Shaping a minibinder against NusB

A phenylalanine at the end of a helix, close to a pair of glutamates, marks this site on NusB, a transcription antitermination protein, here from Kordiimonadales. All structures and binding outcomes below are computed, and none has been tested by experiment.

Target sequence: MAQKNKSGGARSAARLAAVQATYQLLMSEEPNAVLTIDEYKKHRLGKEIEGIEFAKADEKLFSDVVEGTWNRAEELNSLIGSSLKDGWSTDRLEKLIHAILLTGAYELSARPDVPTAVIITEYVDVTHAFCERQEASFVNGVLDKIGKTVRS

Starting binder, 72 residues: ETEMDKLVKELRKLRKEYKKSEKDGDDDKKEKLKRKIGRVAFKIDVLYMSGNYDEEDPEVIEIALKYIQLII

Folding the sequences together gives this model.
């Protein structure tokens, strides 16, 4: 597995942090994206722990993705739902997978300056880091469909 | 038993299995355990960041962050 923390890490770190923050919002009984973004900027982005320097996350990308994802969650869930096989409901998605799909769908919808293949590869890589091969294939398939829908 | 207690127990179990797989030289098992540890560590950090679970053992939080860092 490639060592992503050594190459171009600021945007990849921002995407991972955005997935984590979105997962936190999905788990929350009273989600508050503004407070969650602030906590991550204060306590996770760009921190050095135990003498190991984290790649500093791109804070603008992080804030854009979390805020945009959460503010557009209904729209993004509709896109995800339309891309699922057999009429799966997004409510049935495991929450980490759901967070990955939401953030990926947001970037595909809202950041035309980033190539489709780059977005899909980044979020599939996050999936590979935490999940099994089947789940990564699923994320790839869903994001590919969404990309074809929202990008001409 | 809290969600955090369950996750901490699982993290400790998986770390023992990971150390054994390292010693045994079983690279396939080691990589599978690394992903499982990463997922558990991810969840521990989310609970910690949410403020719902004050850390009972700061060493556990530092270990969880270290594993998340290794994945990034």
């Amino acid at each position: 597995m490639a060592q992503k923390n050594k190459s171009g890490g600021a945007r990849s770190a921002a995407r991972l942090a955005a997935v984590q923050a979105t997962y936190q919002l999905l788990m929350s009984e009273e989600p508050n994206a503004v407070l969650t973004i602030d906590e991550y900027k204060k306590h996770r982005l760009g921190k050095e722990i135990e003498g190991i320097e984290f790649a500093k996350a791109d804070e603008k990308l992080f804030s854009d993705v979390v805020e945009g994802t959460w503010n557009r969650a209904e729209e993004l869930n509709s896109l995800i739902g339309s891309s699922l096989k057999d009429g799966w409901s997004t409510d049935r998605l495991e929450k980490l997978i759901h967070a990955i799909l939401l953030t990926g769908a947001y970037e595909l919808s809202a950041r035309p300056d980033v190539p489709t293949a780059v977005i899909i590869t980044e979020y599939v890589d996050v999936t590979h880091a935490f999940c099994e091969r089947q789940e990564a294939s699923f994320v790839n398939g869903v994001l590919d469909k969404i990309g074809k829908t929202v990008r001409s | 038993e809290t969600e955090m207690d369950k996750l901490v127990k699982e993290l400790r179990k998986l770390r023992k299995e990971y150390k054994k797989s390292e010693k045994d030289g079983d690279d396939d098992k080691k990589e599978k355990l690394k992903r499982k540890i990463g997922r558990v560590a991810f969840k521990i950090d989310v609970l910690y960041m949410s403020g719902n679970y004050d850390e009972e053992d700061p060493e556990v939080i530092e270990i969880a962050l270290k594993y998340i860092q290794l994945i990034i």

The binder meets the target with its second and third helices. On the second, Phe42 lies against the target's Gln20, Tyr23, Leu96 and Phe130, with Val46 and Met49 extending the contact surface. Each variant is compared with the parent sequence, the best design up to that point. Mutated residues always belong to the binder.

1. Tyrosine in place of Arg35 is predicted to be very harmful. The arginine forms a salt bridge with the target's Glu132. Tyrosine rests against Phe130, Cys131 and Glu132, but it has no positive charge, and the added surface apparently cannot replace the ion pair.

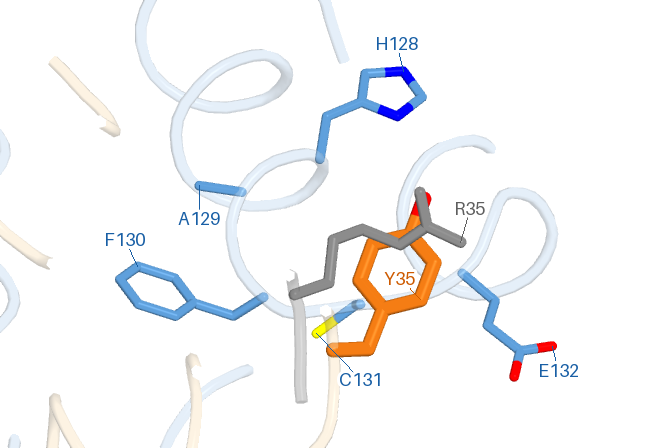
Tyrosine replacing Arg35 near the target's Phe130, Cys131 and Glu132, with the old side chain gray, the new one orange and target residues blue. Here and below, any dashes link polar atoms that lie close in one sampled model; the text counts only contacts that most of the models share.

2. With isoleucine in place of Arg39, predicted affinity falls steeply. Arginine pairs with the target's Glu94 and Glu135 and leans on Leu96. The variant cannot be placed reliably on the target, plausibly because a short hydrocarbon offers those carboxylates nothing.

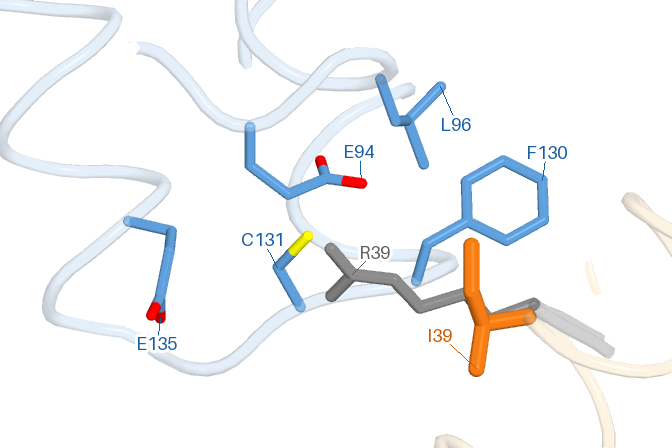
Isoleucine replacing Arg39, with the target's Glu94, Leu96 and Glu135.

3. Leucine in place of Ile68 is predicted to boost binding. Isoleucine only grazes the target's Leu16, whereas leucine, branching farther from the backbone, reaches Phe130. Nearby, the binder's Leu65, Gln69 and Ile72 gain contacts with the target loop spanning Glu50 to Phe54, suggesting that the third helix sits better. This variant becomes the parent sequence.

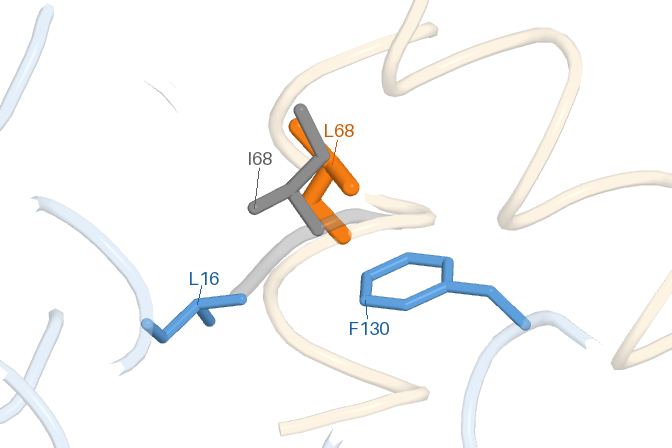
Leucine replacing Ile68, with the target's Leu16 and Phe130.

4. Isoleucine in place of Phe42 is predicted to be harmful. It keeps the ring's contacts with the target's Gln20, Tyr23 and Phe130 but misses Leu96, and the binder's Arg39 loses its pairing with Glu135. The smaller side chain probably underfills this space.

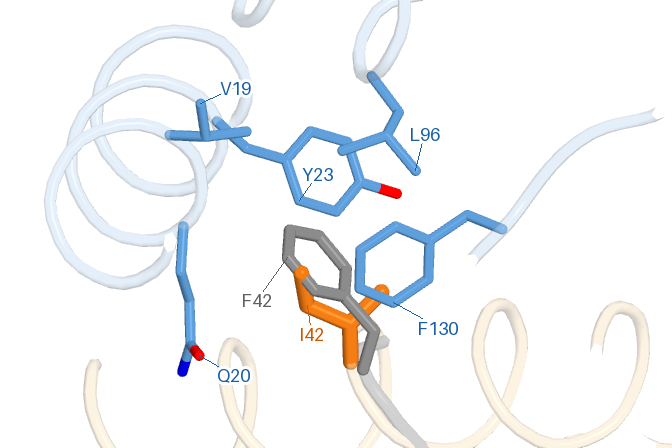
Isoleucine replacing Phe42 among the target's Gln20, Tyr23, Leu96 and Phe130.

5. Aspartate in place of Tyr48 is predicted to diminish binding. Tyrosine hardly meets the target. Aspartate gains a salt bridge to the target's Arg44 but sits near the like charge of Glu50, while the binder's Arg39 loses its salt bridges. These costs may outweigh the gain.

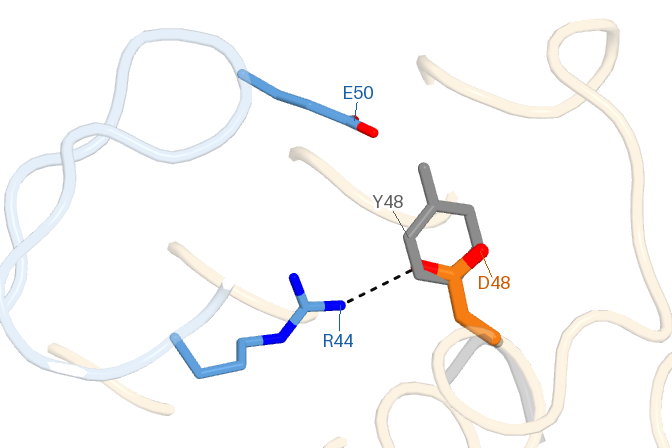
Aspartate replacing Tyr48, with the target's Arg44 and Glu50.

6. With lysine in place of Glu62, predicted affinity rises. Both side chains only brush the target's Glu50 and Ile52, so no new contact explains it. Reversing the charge near this acidic loop probably turns repulsion into mild attraction. Lys62 joins the parent sequence.

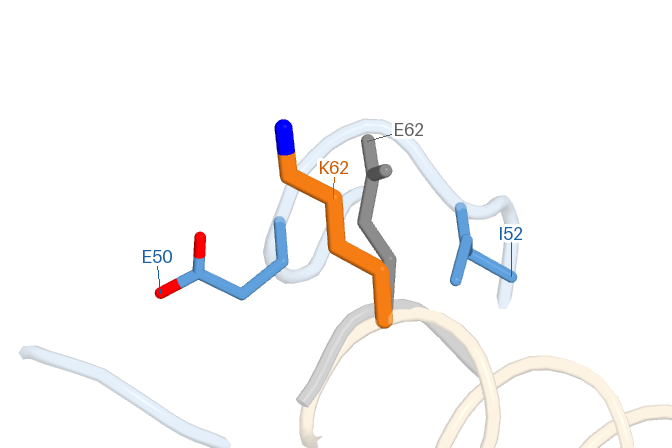
Lysine replacing Glu62, with the target's Glu50 and Ile52.

7. Asparagine in place of Arg39, together with phenylalanine in place of Leu65, is predicted to diminish binding greatly. Asparagine hydrogen-bonds to the backbone of the target's Phe130 but gives up the pairing with Glu94 and Glu135. Phenylalanine keeps Ile49 and Phe54 as partners and trades Glu50 for Ile52. The lost charge is a likely cause, given variant 2, though the mutations are not separated.

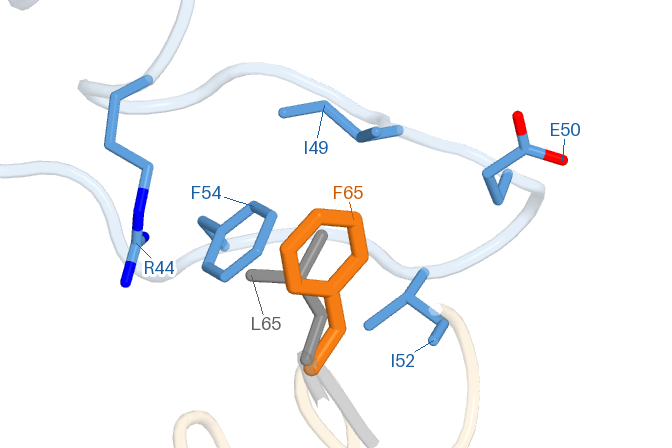
Phenylalanine replacing Leu65, with the target's Ile49, Glu50, Ile52 and Phe54.

8. Lysine in place of Arg39, with leucine in place of Ile61, is predicted to be helpful. Lysine gives up the target's Glu135 but keeps the salt bridge to Glu94 and lays its stem on Leu96. Leu61 reaches Glu50, whereas isoleucine only skims Arg44. The binder's Lys32 and Arg35 also gain contacts with Glu132 and Phe130, respectively. Neither mutation can be credited alone, and both enter the parent sequence.

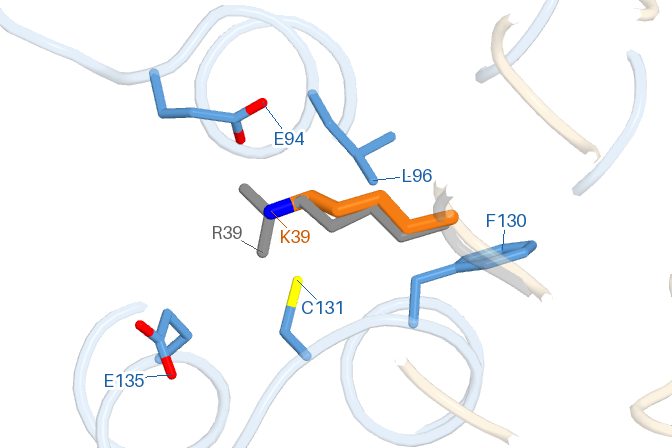
Lysine replacing Arg39, with the target's Glu94, Leu96 and Glu135.

9. Tyrosine in place of Lys43, with valine in place of Ala64, leaves predicted affinity about level. Tyrosine settles against the target's Tyr23, which lysine scarcely reaches, and position 64 has no lasting contact either way. Gains and losses elsewhere may cancel. Neither mutation is kept.

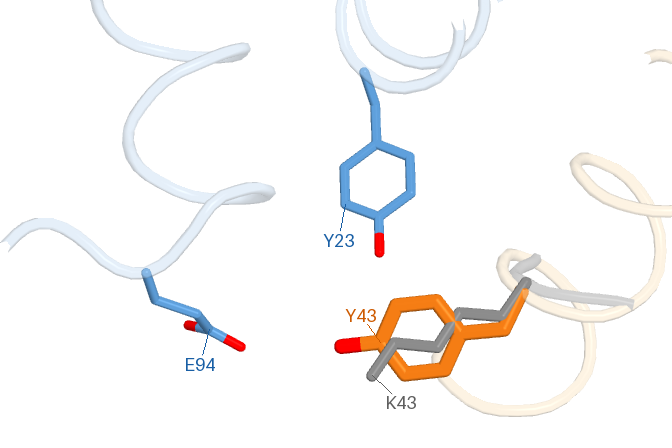
Tyrosine replacing Lys43, with the target's Tyr23 and Glu94.

10. Glutamate in place of Tyr53 is predicted to be harmless but no help. Neither side chain at this binder loop position engages the target steadily, which probably explains the tolerance. The parent sequence stands.

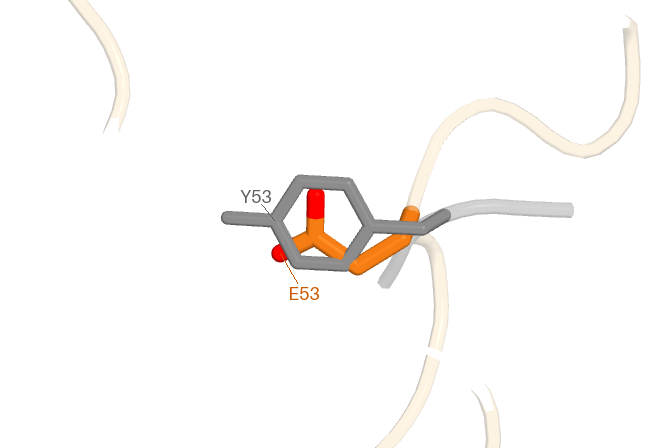
Glutamate replacing Tyr53, with no target residue close enough to draw.

11. Aspartate in place of Tyr48, now in the updated parent sequence, is again predicted to be harmful. It pairs with the target's Arg44 where tyrosine has no steady contact. This time no repulsion from Glu50 appears and position 39 keeps its salt bridge, so the costs seen in variant 5 cannot be the whole explanation. Crowding the binder's Asp45, already paired with Arg44, is one possibility.

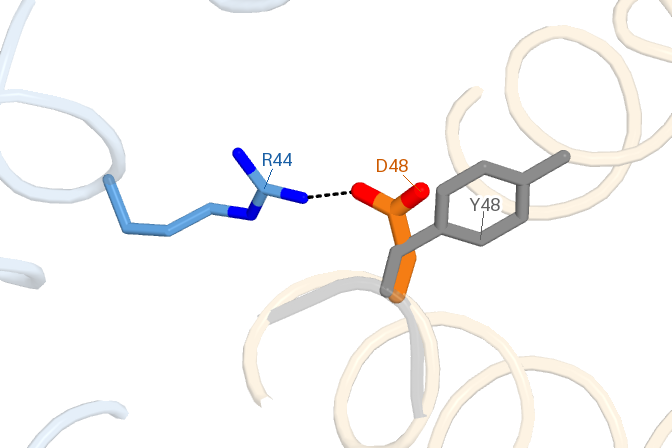
Aspartate replacing Tyr48 beside the target's Arg44.

12. With asparagine in place of Lys66, predicted affinity falls. Both residues lie against the target's Ile52, so the local contacts do not explain it. Losing positive charge near the acidic loop may matter, as variant 6 would suggest.

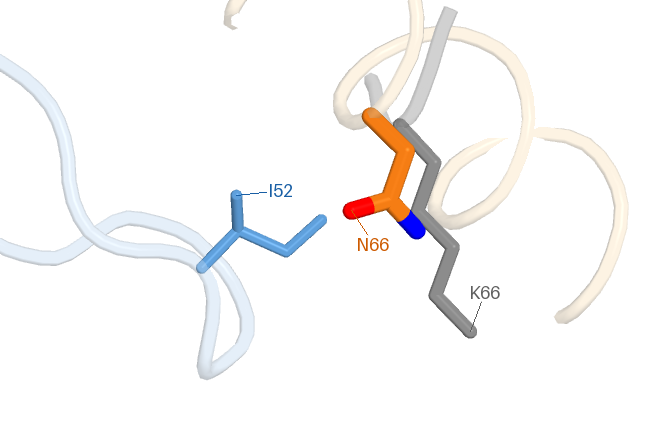
Asparagine replacing Lys66 beside the target's Ile52.

13. Valine in place of Ala64, this time alone, makes little difference to predicted affinity. Neither residue holds a contact with the target, and changes elsewhere seem to balance. Alanine stays, and the result implies that Tyr43 adds little in variant 9.

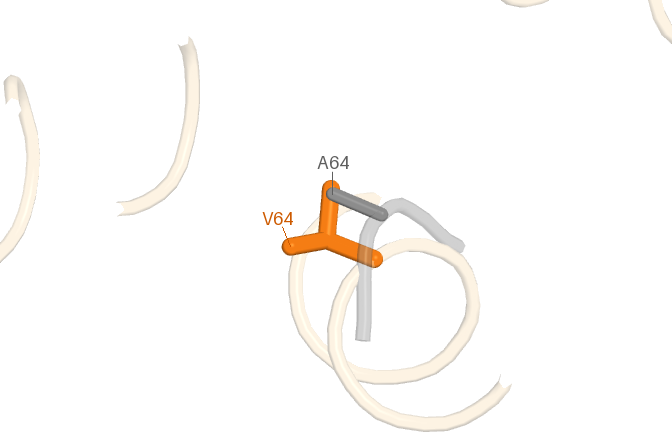
Valine replacing Ala64, with no target residue close enough to draw.

14. Glutamate in place of Lys29 is predicted to be neutral and is not kept. Neither residue has a steady target partner. The binder's Lys32 slips off the target's Glu132 at no evident cost.

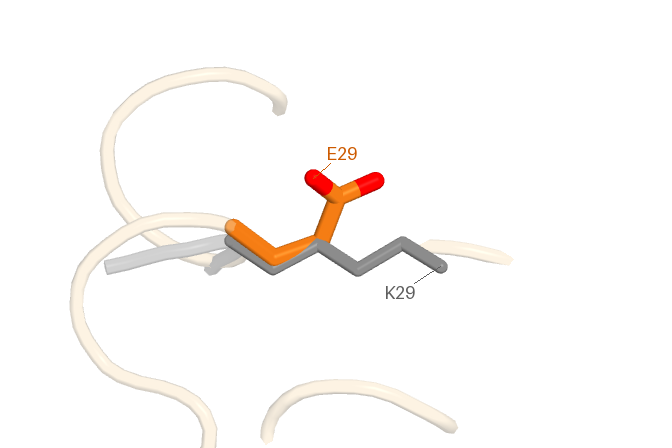
Glutamate replacing Lys29, with no target residue close enough to draw.

15. Phenylalanine in place of Leu68, with valine in place of Ile72, is predicted to diminish binding. The ring adds the target's Leu16 and Phe54 to the existing Phe130 contact, while valine keeps isoleucine's partners, Leu16 and Phe54. The ring may be too bulky or the valine too small; the contacts do not say which.

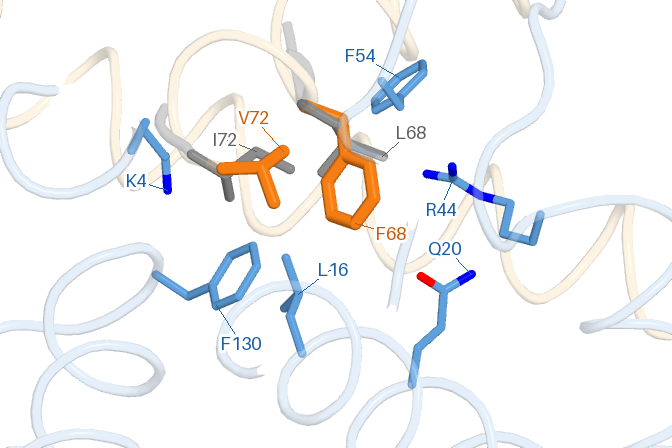
Phenylalanine replacing Leu68 and valine replacing Ile72, with the target's Leu16, Phe54 and Phe130.

16. Leucine in place of Lys32 is predicted to be harmless, without any gain. Lysine lies against the target's Glu132 without forming a salt bridge, and leucine largely lets go. That contact appears dispensable, though lysine stays.

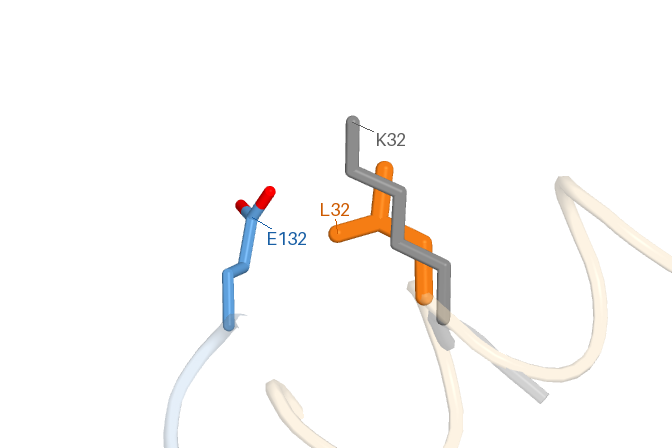
Leucine replacing Lys32 near the target's Glu132.

17. With tyrosine in place of Lys32 and arginine in place of Leu68, predicted affinity falls sharply. The old residues touch the target's Glu132 and Phe130, respectively, but the variant has no dependable modelled placement. Since position 32 tolerates leucine, the likelier cause is a charge at the hydrophobic position 68, although neither mutation is tested alone.

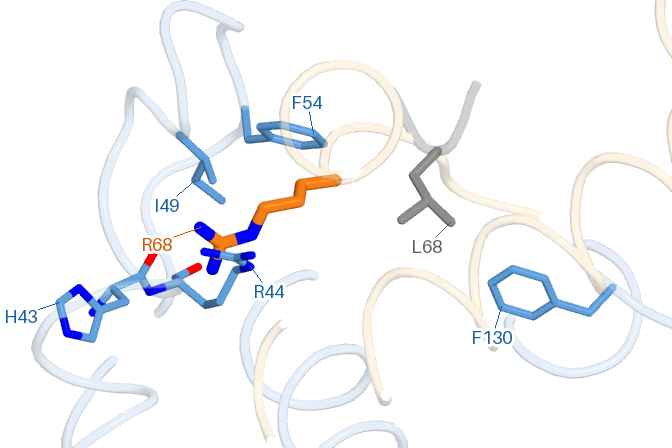
Arginine replacing Leu68 near the target's Phe54 and Phe130, with the variant laid onto the earlier design's pose.

18. Asparagine in place of Lys32, with valine in place of Leu68, is predicted to be very harmful. Asparagine makes only glancing contact with the target's Glu132. Valine loses Phe130 and merely skims Gln20 and Phe54, while the binder's Leu61 and Leu65 come away from Glu50. A short, β-branched residue at 68 may seat the helix poorly, echoing the original isoleucine, but asparagine could contribute too.

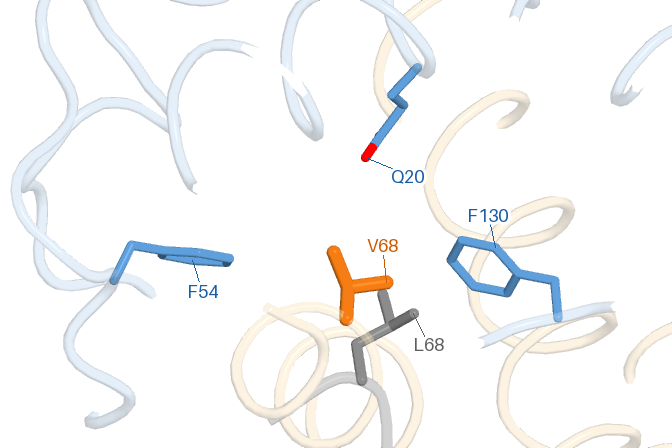
Valine replacing Leu68, with the target's Gln20, Phe54 and Phe130.

The best design is variant 8, which carries Lys39, Leu61, Lys62 and Leu68. Its modelled interface is confident, and it is predicted to bind far better than the starting binder.

Final sequence: ETEMDKLVKELRKLRKEYKKSEKDGDDDKKEKLKRKIGKVAFKIDVLYMSGNYDEEDPEVLKIALKYLQLII

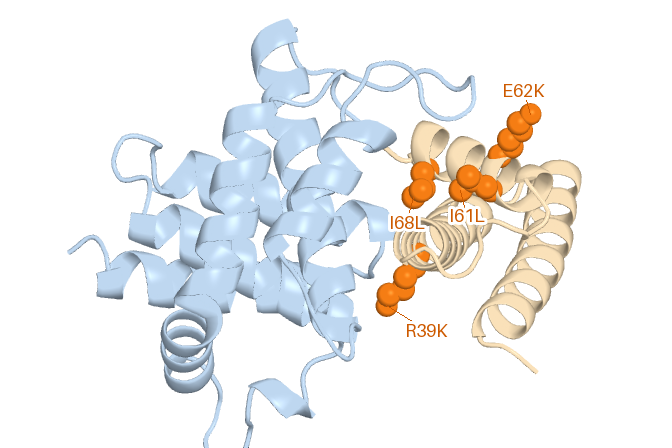
The final complex, with the target pale blue, the binder pale orange and side chains that differ from the start shown as orange spheres.

The predictions favor a hydrophobic center flanked by positive charge. In the center, they prefer the ring of Phe42, against the target's Gln20, Tyr23, Leu96 and Phe130, and leucine at 68 beside Phe130. On one flank, they favor Arg35 for the target's Glu132 and a long, positive side chain at 39 for Glu94. On the other, the target loop from Ile49 to Phe54 is covered by the binder's Leu61, Leu65, Gln69 and Ile72, with lysines preferred at 62 and 66. The binder's Asp45, Val46 and Met49 also carry the interface, from the target's Gln20 across to Arg44, but are never varied.

The substitutions tried at binder positions 29, 43, 53 and 64, and leucine at 32, change little. The predictions argue against removing the positive charge at 35, 39 or 66, shrinking Phe42, or putting aspartate at 48 despite its salt bridge. They also disfavor isoleucine at 68 and, less certainly because other mutations accompany them, valine, phenylalanine or arginine there.